Antibody mutants against a bacterial glycosyl hydrolase family 31 C-terminal domain-containing protein

Target sequence: MICSLDFYFPGQGFESVNNQFMLGETILVAPVDKKESSRTVVLPKGKWLADDGKIYKGGKTYNMEVPLNRLPYFVLVK

Starting antibody Fv, with each chain numbered sequentially: VH: EVQLQQSGAELARPGASVKLSCKASGYTFTDYVMQWVKQRPGQGLEWIGAIIPINDYARYIQNFKGKATLTADKSSSTAYMQLSSLASEDSAVYYCARLSRTKDGGTELYWGQGTSVTVSS VL: DIVMTQSPASLSMAIGEKVTIRCITSTDTYQRLNWYQQKPGEPPKLLISEASTLAPGVPSRFSSSGYGTDFVFTIENMLSEDVADYYCLQHLGLPLTFGGGTKLEIK

Predicted structure:
Amino acid sequence: MICSLDFYFPGQGFESVNNQFMLGETILVAPVDKKESSRTVVLPKGKWLADDGKIYKGGKTYNMEVPLNRLPYFVLVK
Amino acid sequence: EVQLQQSGAELARPGASVKLSCKASGYTFTDYVMQWVKQRPGQGLEWIGAIIPINDYARYIQNFKGKATLTADKSSSTAYMQLSSLASEDSAVYYCARLSRTKDGGTELYWGQGTSVTVSS
Amino acid sequence: DIVMTQSPASLSMAIGEKVTIRCITSTDTYQRLNWYQQKPGEPPKLLISEASTLAPGVPSRFSSSGYGTDFVFTIENMLSEDVADYYCLQHLGLPLTFGGGTKLEIK
């Protein structure tokens, strides 16, 4: 089930985030929404495992390089 | 250039404990999650758990809670798995692994060479 | 947890025949499914990533298709060197989960 960030993480300022989505409670997807090689990714509080194996501290916004034909995935670990 | 070098084969008696190691090189150890997988002889692959090396936080599948303990040593870039209260069903090859990006922008699981554990009376 | 149902569990094929292995996932995994080959005494080796992308150096007789929950892996012209165990893996979520494996042998 695809839902907004604000649905699973209410009250954290995510009401206007419309280019990132949750697959259930633990998987965050950040599809390429523009013809650019990078995008910002908002990660809620927690520790997130990216699809390249890297761990990210949540509660932050990151500027990330995103492969044009791949969908970045983040799995909530903690 | 990524390398995951696992420790040598272990022979143990029932009820004992063993501690397996996985030394990482070719990347920044503390930035990546280390994963562990079990494979019994002639059997399939089973995920055990994963560890965040910077703070030793580990997550396990239910079947391995109490059986496996994951730790990491940041100074030596080495992940460890301790298996306790060994029984015959713990005889297996154990792999460390991490997710990595492929050349084409996809995702793969990069594997260590495996460590064989044999539990015998 | 995402359950992976891989079939058949074993398969005997003659040299030159077409091999077909299926992997069905319990929930939508989109394209987040890989295929691995494993020979005795070795760790699994990546053959196909992201449902259909052939890994570097892997012969073109290997292919795979699918999206979501139903995936098919194919070897068009089996060779003796293809004798191995084969596994699908989903990497959408944790725990990572594997199909039960397919043991491929020469008839």

All structures and binding effects here are computed rather than measured, with a model scoring each interface.

1. What happens with heavy-chain V to L at position 33 and Y to D at position 57? V33 packs against target L49 and I55 and forms a backbone hydrogen bond with G53; Y57 rests on target V77 and K78. Prediction: The modelled interaction gets stronger, and this mutant becomes the running best. L33 keeps valine's contacts, D57 only grazes target K78, and heavy-chain G105 gains a hydrogen bond to target R70. Fuller hydrophobic packing or an acid near lysine may help, but their shares cannot be separated.

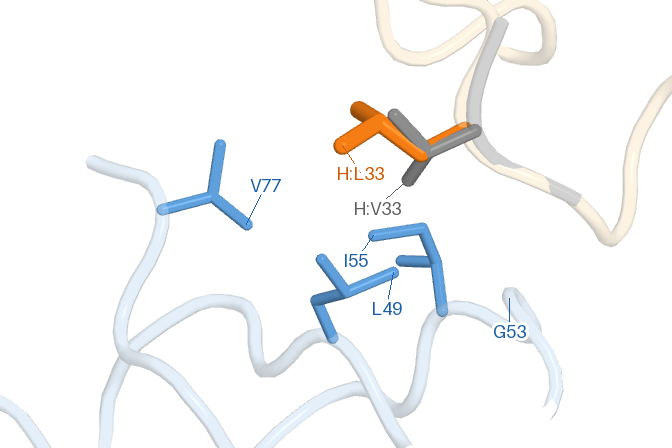
Heavy-chain V to L at position 33 beside target L49, G53, I55 and V77, with the old side chain gray, the new orange and the target blue. In every panel, a dashed line is a polar contact in that particular model; the text counts only contacts that most of the models share.

2. How do heavy-chain A to T at position 58, R to W at position 59 and D to N at position 104 fare? A58 has no steady contact, R59 hydrogen-bonds to the target L76 backbone, and D104 brushes target R70. Prediction: Affinity, as predicted, holds level, so the running best stays. W59 lies against target V77 and K78, while T58 and N104 hardly reach the target. The new packing may just offset lost contacts, including heavy-chain I52 with target K47.

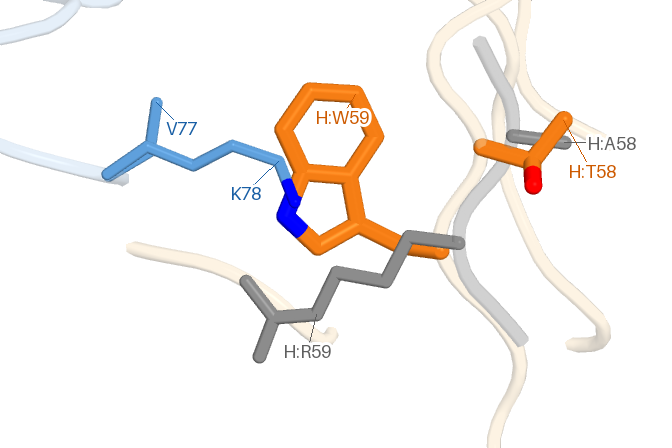
Heavy-chain positions 58 (A to T) and 59 (R to W) near target V77 and K78, with the old binder laid onto the new pose.

3. What about heavy-chain S to M at position 100, where serine skims target D51 and D52? Prediction: The score hardly moves, and the swap is left behind. Methionine is equally peripheral, so its extra length apparently finds nothing to pack against.

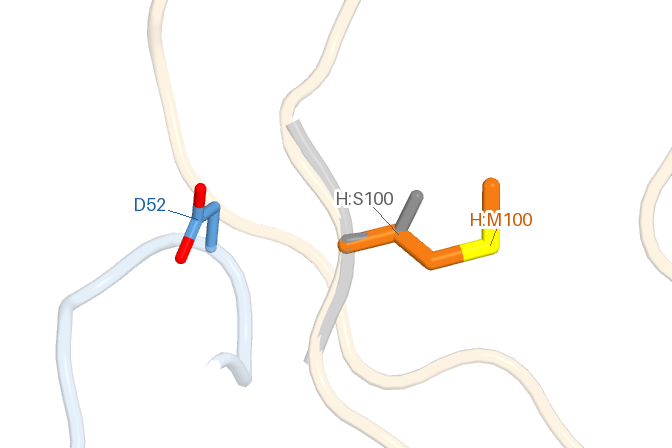
Heavy-chain S to M at position 100 near target D52.

4. What comes of heavy-chain R to W at position 59 with light-chain R to K at position 32? R59 bonds to the target L76 backbone; R32 bonds to the target L71 backbone and leans on Y73. Prediction: The modelled interaction is essentially unchanged, and neither swap is kept. W59 again covers target V77 and K78. K32 retains both of arginine's contacts, suggesting that either long, basic side chain can serve here.

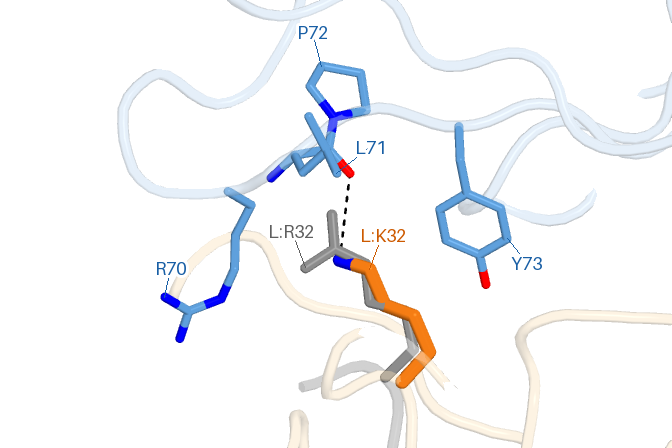
Light-chain R to K at position 32 beside target R70, L71, P72 and Y73.

5. What follows from heavy-chain L to V at position 33, D to G at position 56 and S to H at position 100? L33 touches target L49, G53 and I55, D56 lacks a steady partner, and S100 skims target D51 and D52. Prediction: This mutant is far inferior by the score and is dropped. The model cannot place it reliably. Valine made good contacts in the starting design, so its return alone is an unconvincing explanation.

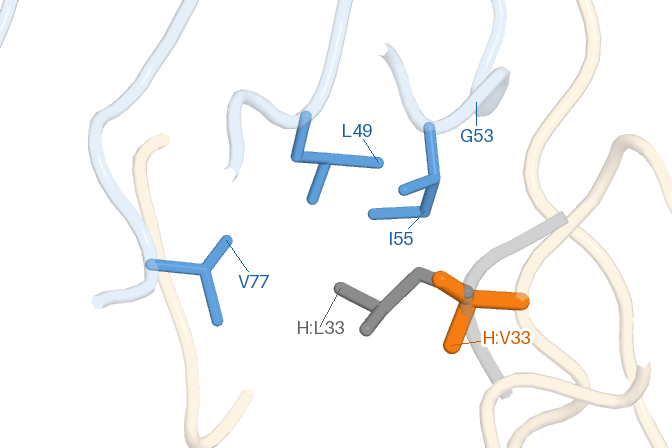
Heavy-chain L to V at position 33 beside target L49, G53, I55 and V77.

6. How does the antibody respond to heavy-chain D to N at position 31 and S to Y at position 100, plus light-chain L to F at position 92? D31 meets target K54 and the I55 backbone, S100 is peripheral, and L92 packs against target I27 and Y73. Prediction: Predicted affinity falls sharply, leaving the running best in place. No dependable pose emerges. Losing an acid beside lysine or crowding in two rings could be responsible.

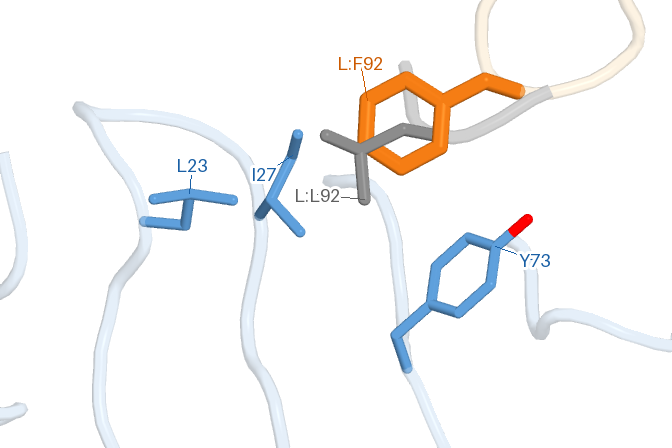
Light-chain L to F at position 92 beside target L23, I27 and Y73.

7. What does heavy-chain D to N at position 57 do, given that aspartate only grazes target K78? Prediction: The modelled interaction gets much weaker, so D57 stays. N57 still grazes K78, but heavy-chain I52 loses target I55, G105 loses its bond to target R70, and heavy-chain R101 presses against that like-charged arginine. Since asparagine is similar in size but neutral, negative charge probably matters here even without close contact.

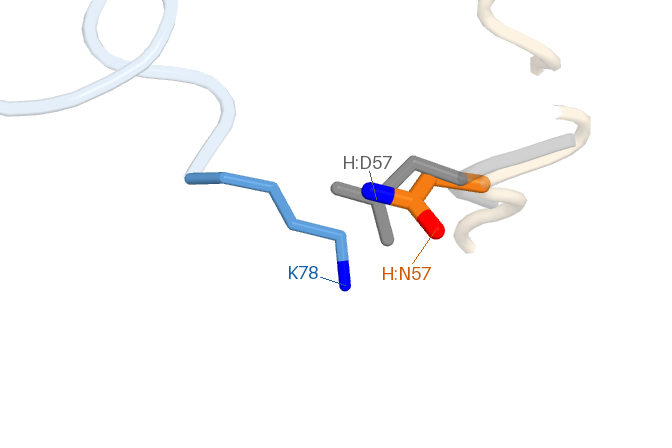
Heavy-chain D to N at position 57 near target K78.

8. What is the effect of heavy-chain L to M at position 99, D to G at position 104 and T to I at position 107? L99 sits against target L49, D104 brushes target R70, and T107 hydrogen-bonds to the target D51 backbone. Prediction: By the score this mutant is greatly inferior, and it is set aside. Its placement is uncertain. Isoleucine lacks threonine's hydroxyl and glycine may loosen the loop, but no single swap can be blamed.

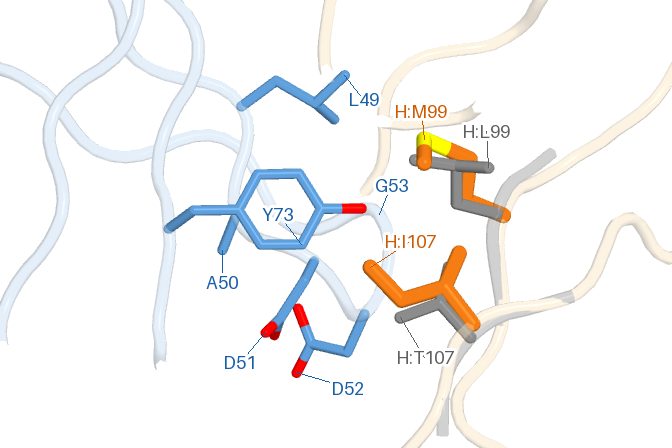
Heavy-chain positions 99 (L to M) and 107 (T to I), laid onto the earlier pose near target L49, D51 and D52.

9. How about light-chain R to K at position 32 with G to E at position 93? R32 contacts target L71 and Y73, while G93 lightly touches target I27 and V75. Prediction: Predicted affinity falls, and both swaps are discarded. K32 keeps Y73 but loses the L71 hydrogen bond, and light-chain L92 slips off Y73. Since K32 is tolerated in mutant 4, suspicion leans toward E93, a charge at the edge of a hydrophobic patch.

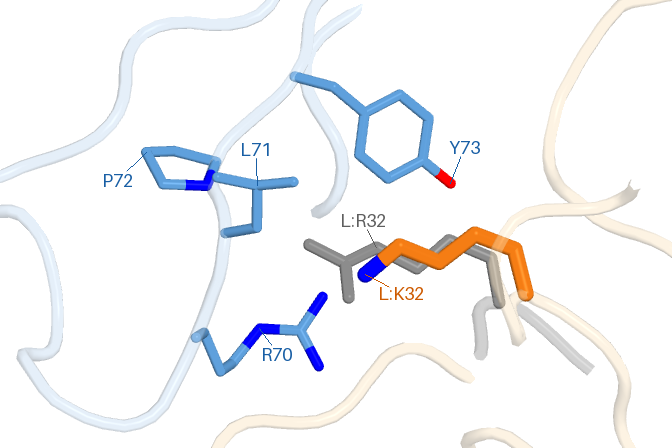
Light-chain R to K at position 32 near target L71 and Y73.

10. What does heavy-chain R to W at position 59 do alone, replacing the arginine that bonds to the target L76 backbone? Prediction: The modelled interaction is about as strong as before, and the running best stands. W59 packs against target V77, while heavy-chain I52 loses target K47. Trading a hydrogen bond for nonpolar contact looks roughly even.

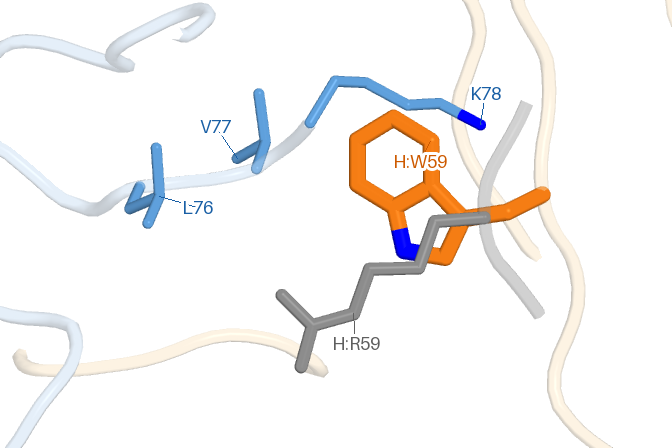
Heavy-chain R to W at position 59 beside target L76, V77 and K78.

11. And heavy-chain L to N at position 99, where leucine rests on target L49? Prediction: There is a steep fall in predicted affinity, so L99 remains. The model finds no convincing arrangement of the complex. A polar amide probably cannot replace leucine against this hydrophobic surface.

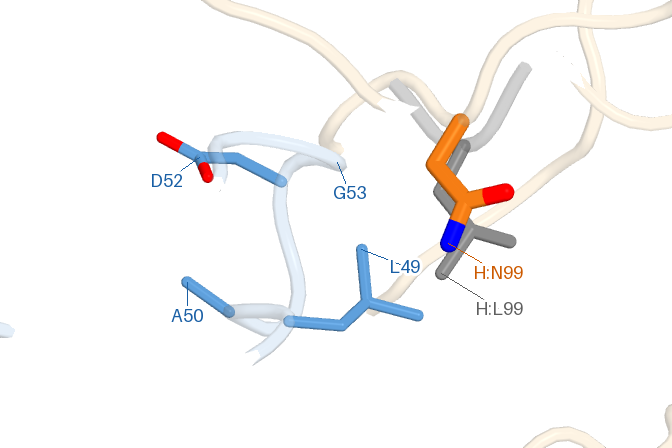
Heavy-chain L to N at position 99, laid onto the earlier pose near target L49, A50, D52 and G53.

12. What results from heavy-chain A to T at position 58 and R to W at position 59, with light-chain L to R at position 92? A58 has no steady partner, R59 bonds to target L76, and L92 packs against target I27 and Y73. Prediction: This mutant is superior by the score and becomes the running best. R92 keeps I27 and forms a backbone hydrogen bond with Y73; W59 covers target V77 and K78. Heavy-chain K103 gains a bond to target N69, though heavy-chain R101 loses its salt bridge to target D51. The two heavy-chain swaps bring no gain in mutant 2, which points to R92, although it is never tested alone.

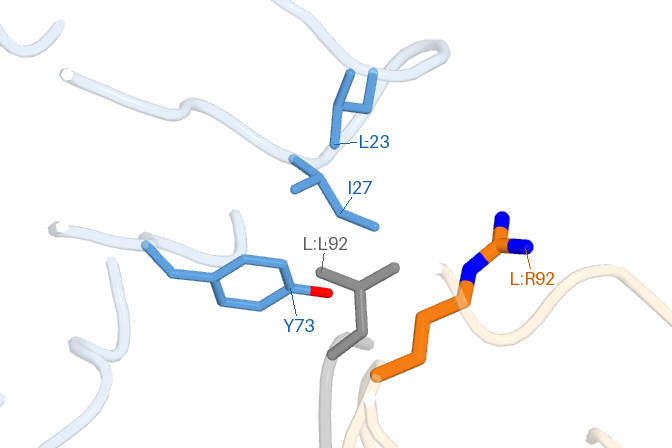
Light-chain L to R at position 92 beside target L23, I27 and Y73.

13. Where do heavy-chain L to H at position 33 and G to L at position 105 lead? L33 packs against target L49 and I55, and G105 skims target N69 and R70. Prediction: The modelled interaction becomes far weaker, and the mutant is dropped. No trustworthy pose is available. Histidine may be too polar for the patch, or leucine too bulky for the loop.

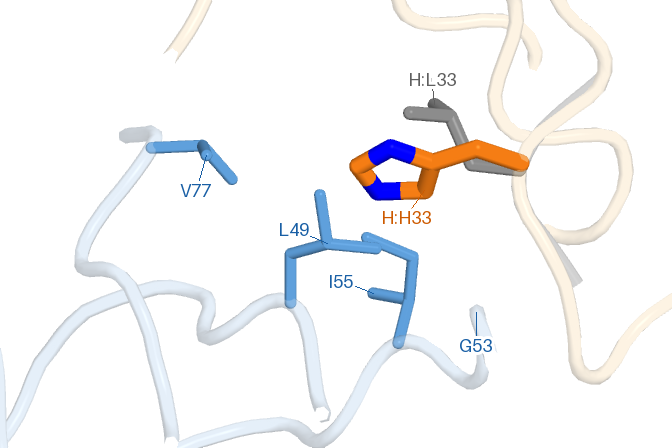
Heavy-chain L to H at position 33, laid onto the earlier pose near target L49, G53, I55 and V77.

14. How do heavy-chain D to W at position 57 and light-chain L to M at position 94 perform? D57 now forms a salt bridge with target K47 and touches K78; L94 contacts target L49 and V77. Prediction: Predicted affinity falls a long way, and neither swap survives. The binding geometry is unresolved. Losing the acid would fit mutant 7, though M94 may contribute.

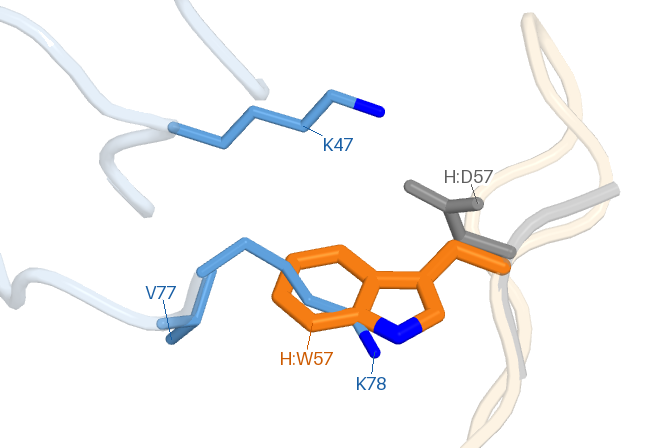
Heavy-chain D to W at position 57, laid onto the earlier pose near target K47, V77 and K78.

15. What happens with heavy-chain N to D at position 55, where asparagine just reaches target K47? Prediction: Predicted affinity rises, making this the running best. D55 forms a salt bridge with K47, while heavy-chain D57 adds one with target K78 and T58 gains a backbone hydrogen bond there. Another acid likely complements this pair of lysines.

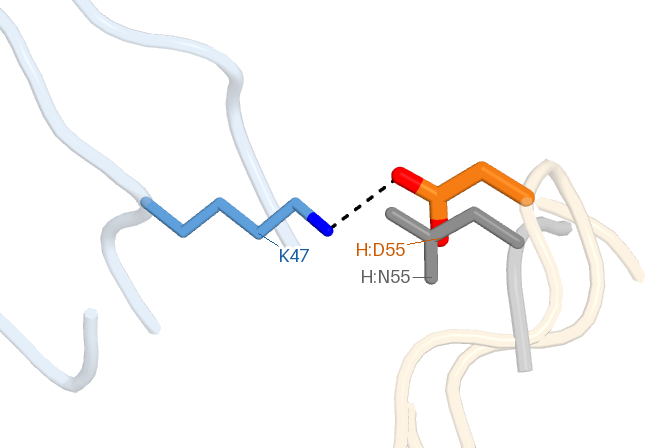
Heavy-chain N to D at position 55 beside target K47.

16. What comes of heavy-chain D to F at position 57 with light-chain R to N at position 92? D57 bridges target K47 and K78; R92 contacts target I27 and Y73. Prediction: The mutant is inferior by the score, so the running best holds. F57 touches K78 but cannot form salt bridges, and heavy-chain T58 and W59 lose that lysine. N92 bonds to Y73 but gives up I27. Losses at either site could explain the decline.

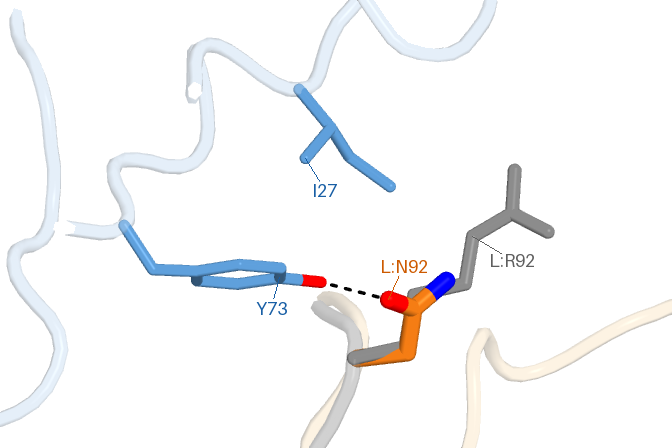
Light-chain R to N at position 92 beside target I27 and Y73.

The overall best is mutant 15, far superior to the start by the score and with a confidently modelled interface. It carries heavy-chain L33, D55, D57, T58 and W59, and light-chain R92.

Final sequences: VH: EVQLQQSGAELARPGASVKLSCKASGYTFTDYLMQWVKQRPGQGLEWIGAIIPIDDDTWYIQNFKGKATLTADKSSSTAYMQLSSLASEDSAVYYCARLSRTKDGGTELYWGQGTSVTVSS VL: DIVMTQSPASLSMAIGEKVTIRCITSTDTYQRLNWYQQKPGEPPKLLISEASTLAPGVPSRFSSSGYGTDFVFTIENMLSEDVADYYCLQHRGLPLTFGGGTKLEIK

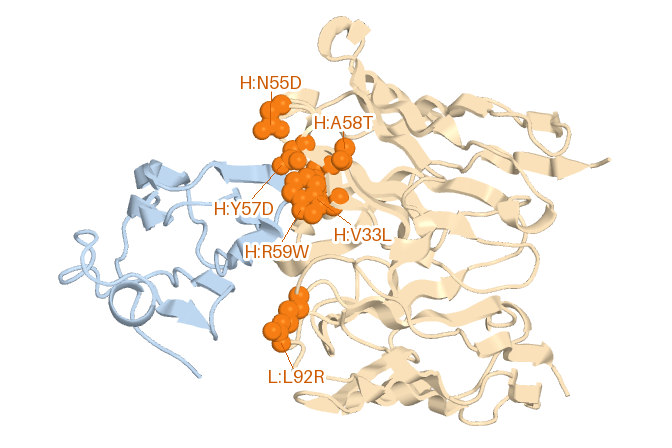
The final complex, with the target pale blue, the binder pale orange and side chains that differ from the start as orange spheres.

What does this target want from a binder? The predictions favor acids at heavy-chain 55 and 57, facing target K47 and K78, and leucines at heavy-chain 33 and 99 and light-chain 94 around target L49. They also favor a package with light-chain R92 against target I27 and Y73, while heavy-chain 59 accepts arginine or tryptophan. Heavy-chain D31, L33, R98 and T107 supply hydrogen bonds to the target backbone between D51 and I55, and these are retained in the best design. The clearest things to avoid are removing the charge at heavy-chain 57 and putting a polar amide at heavy-chain 99. Larger side chains at heavy-chain 100 show no predicted benefit.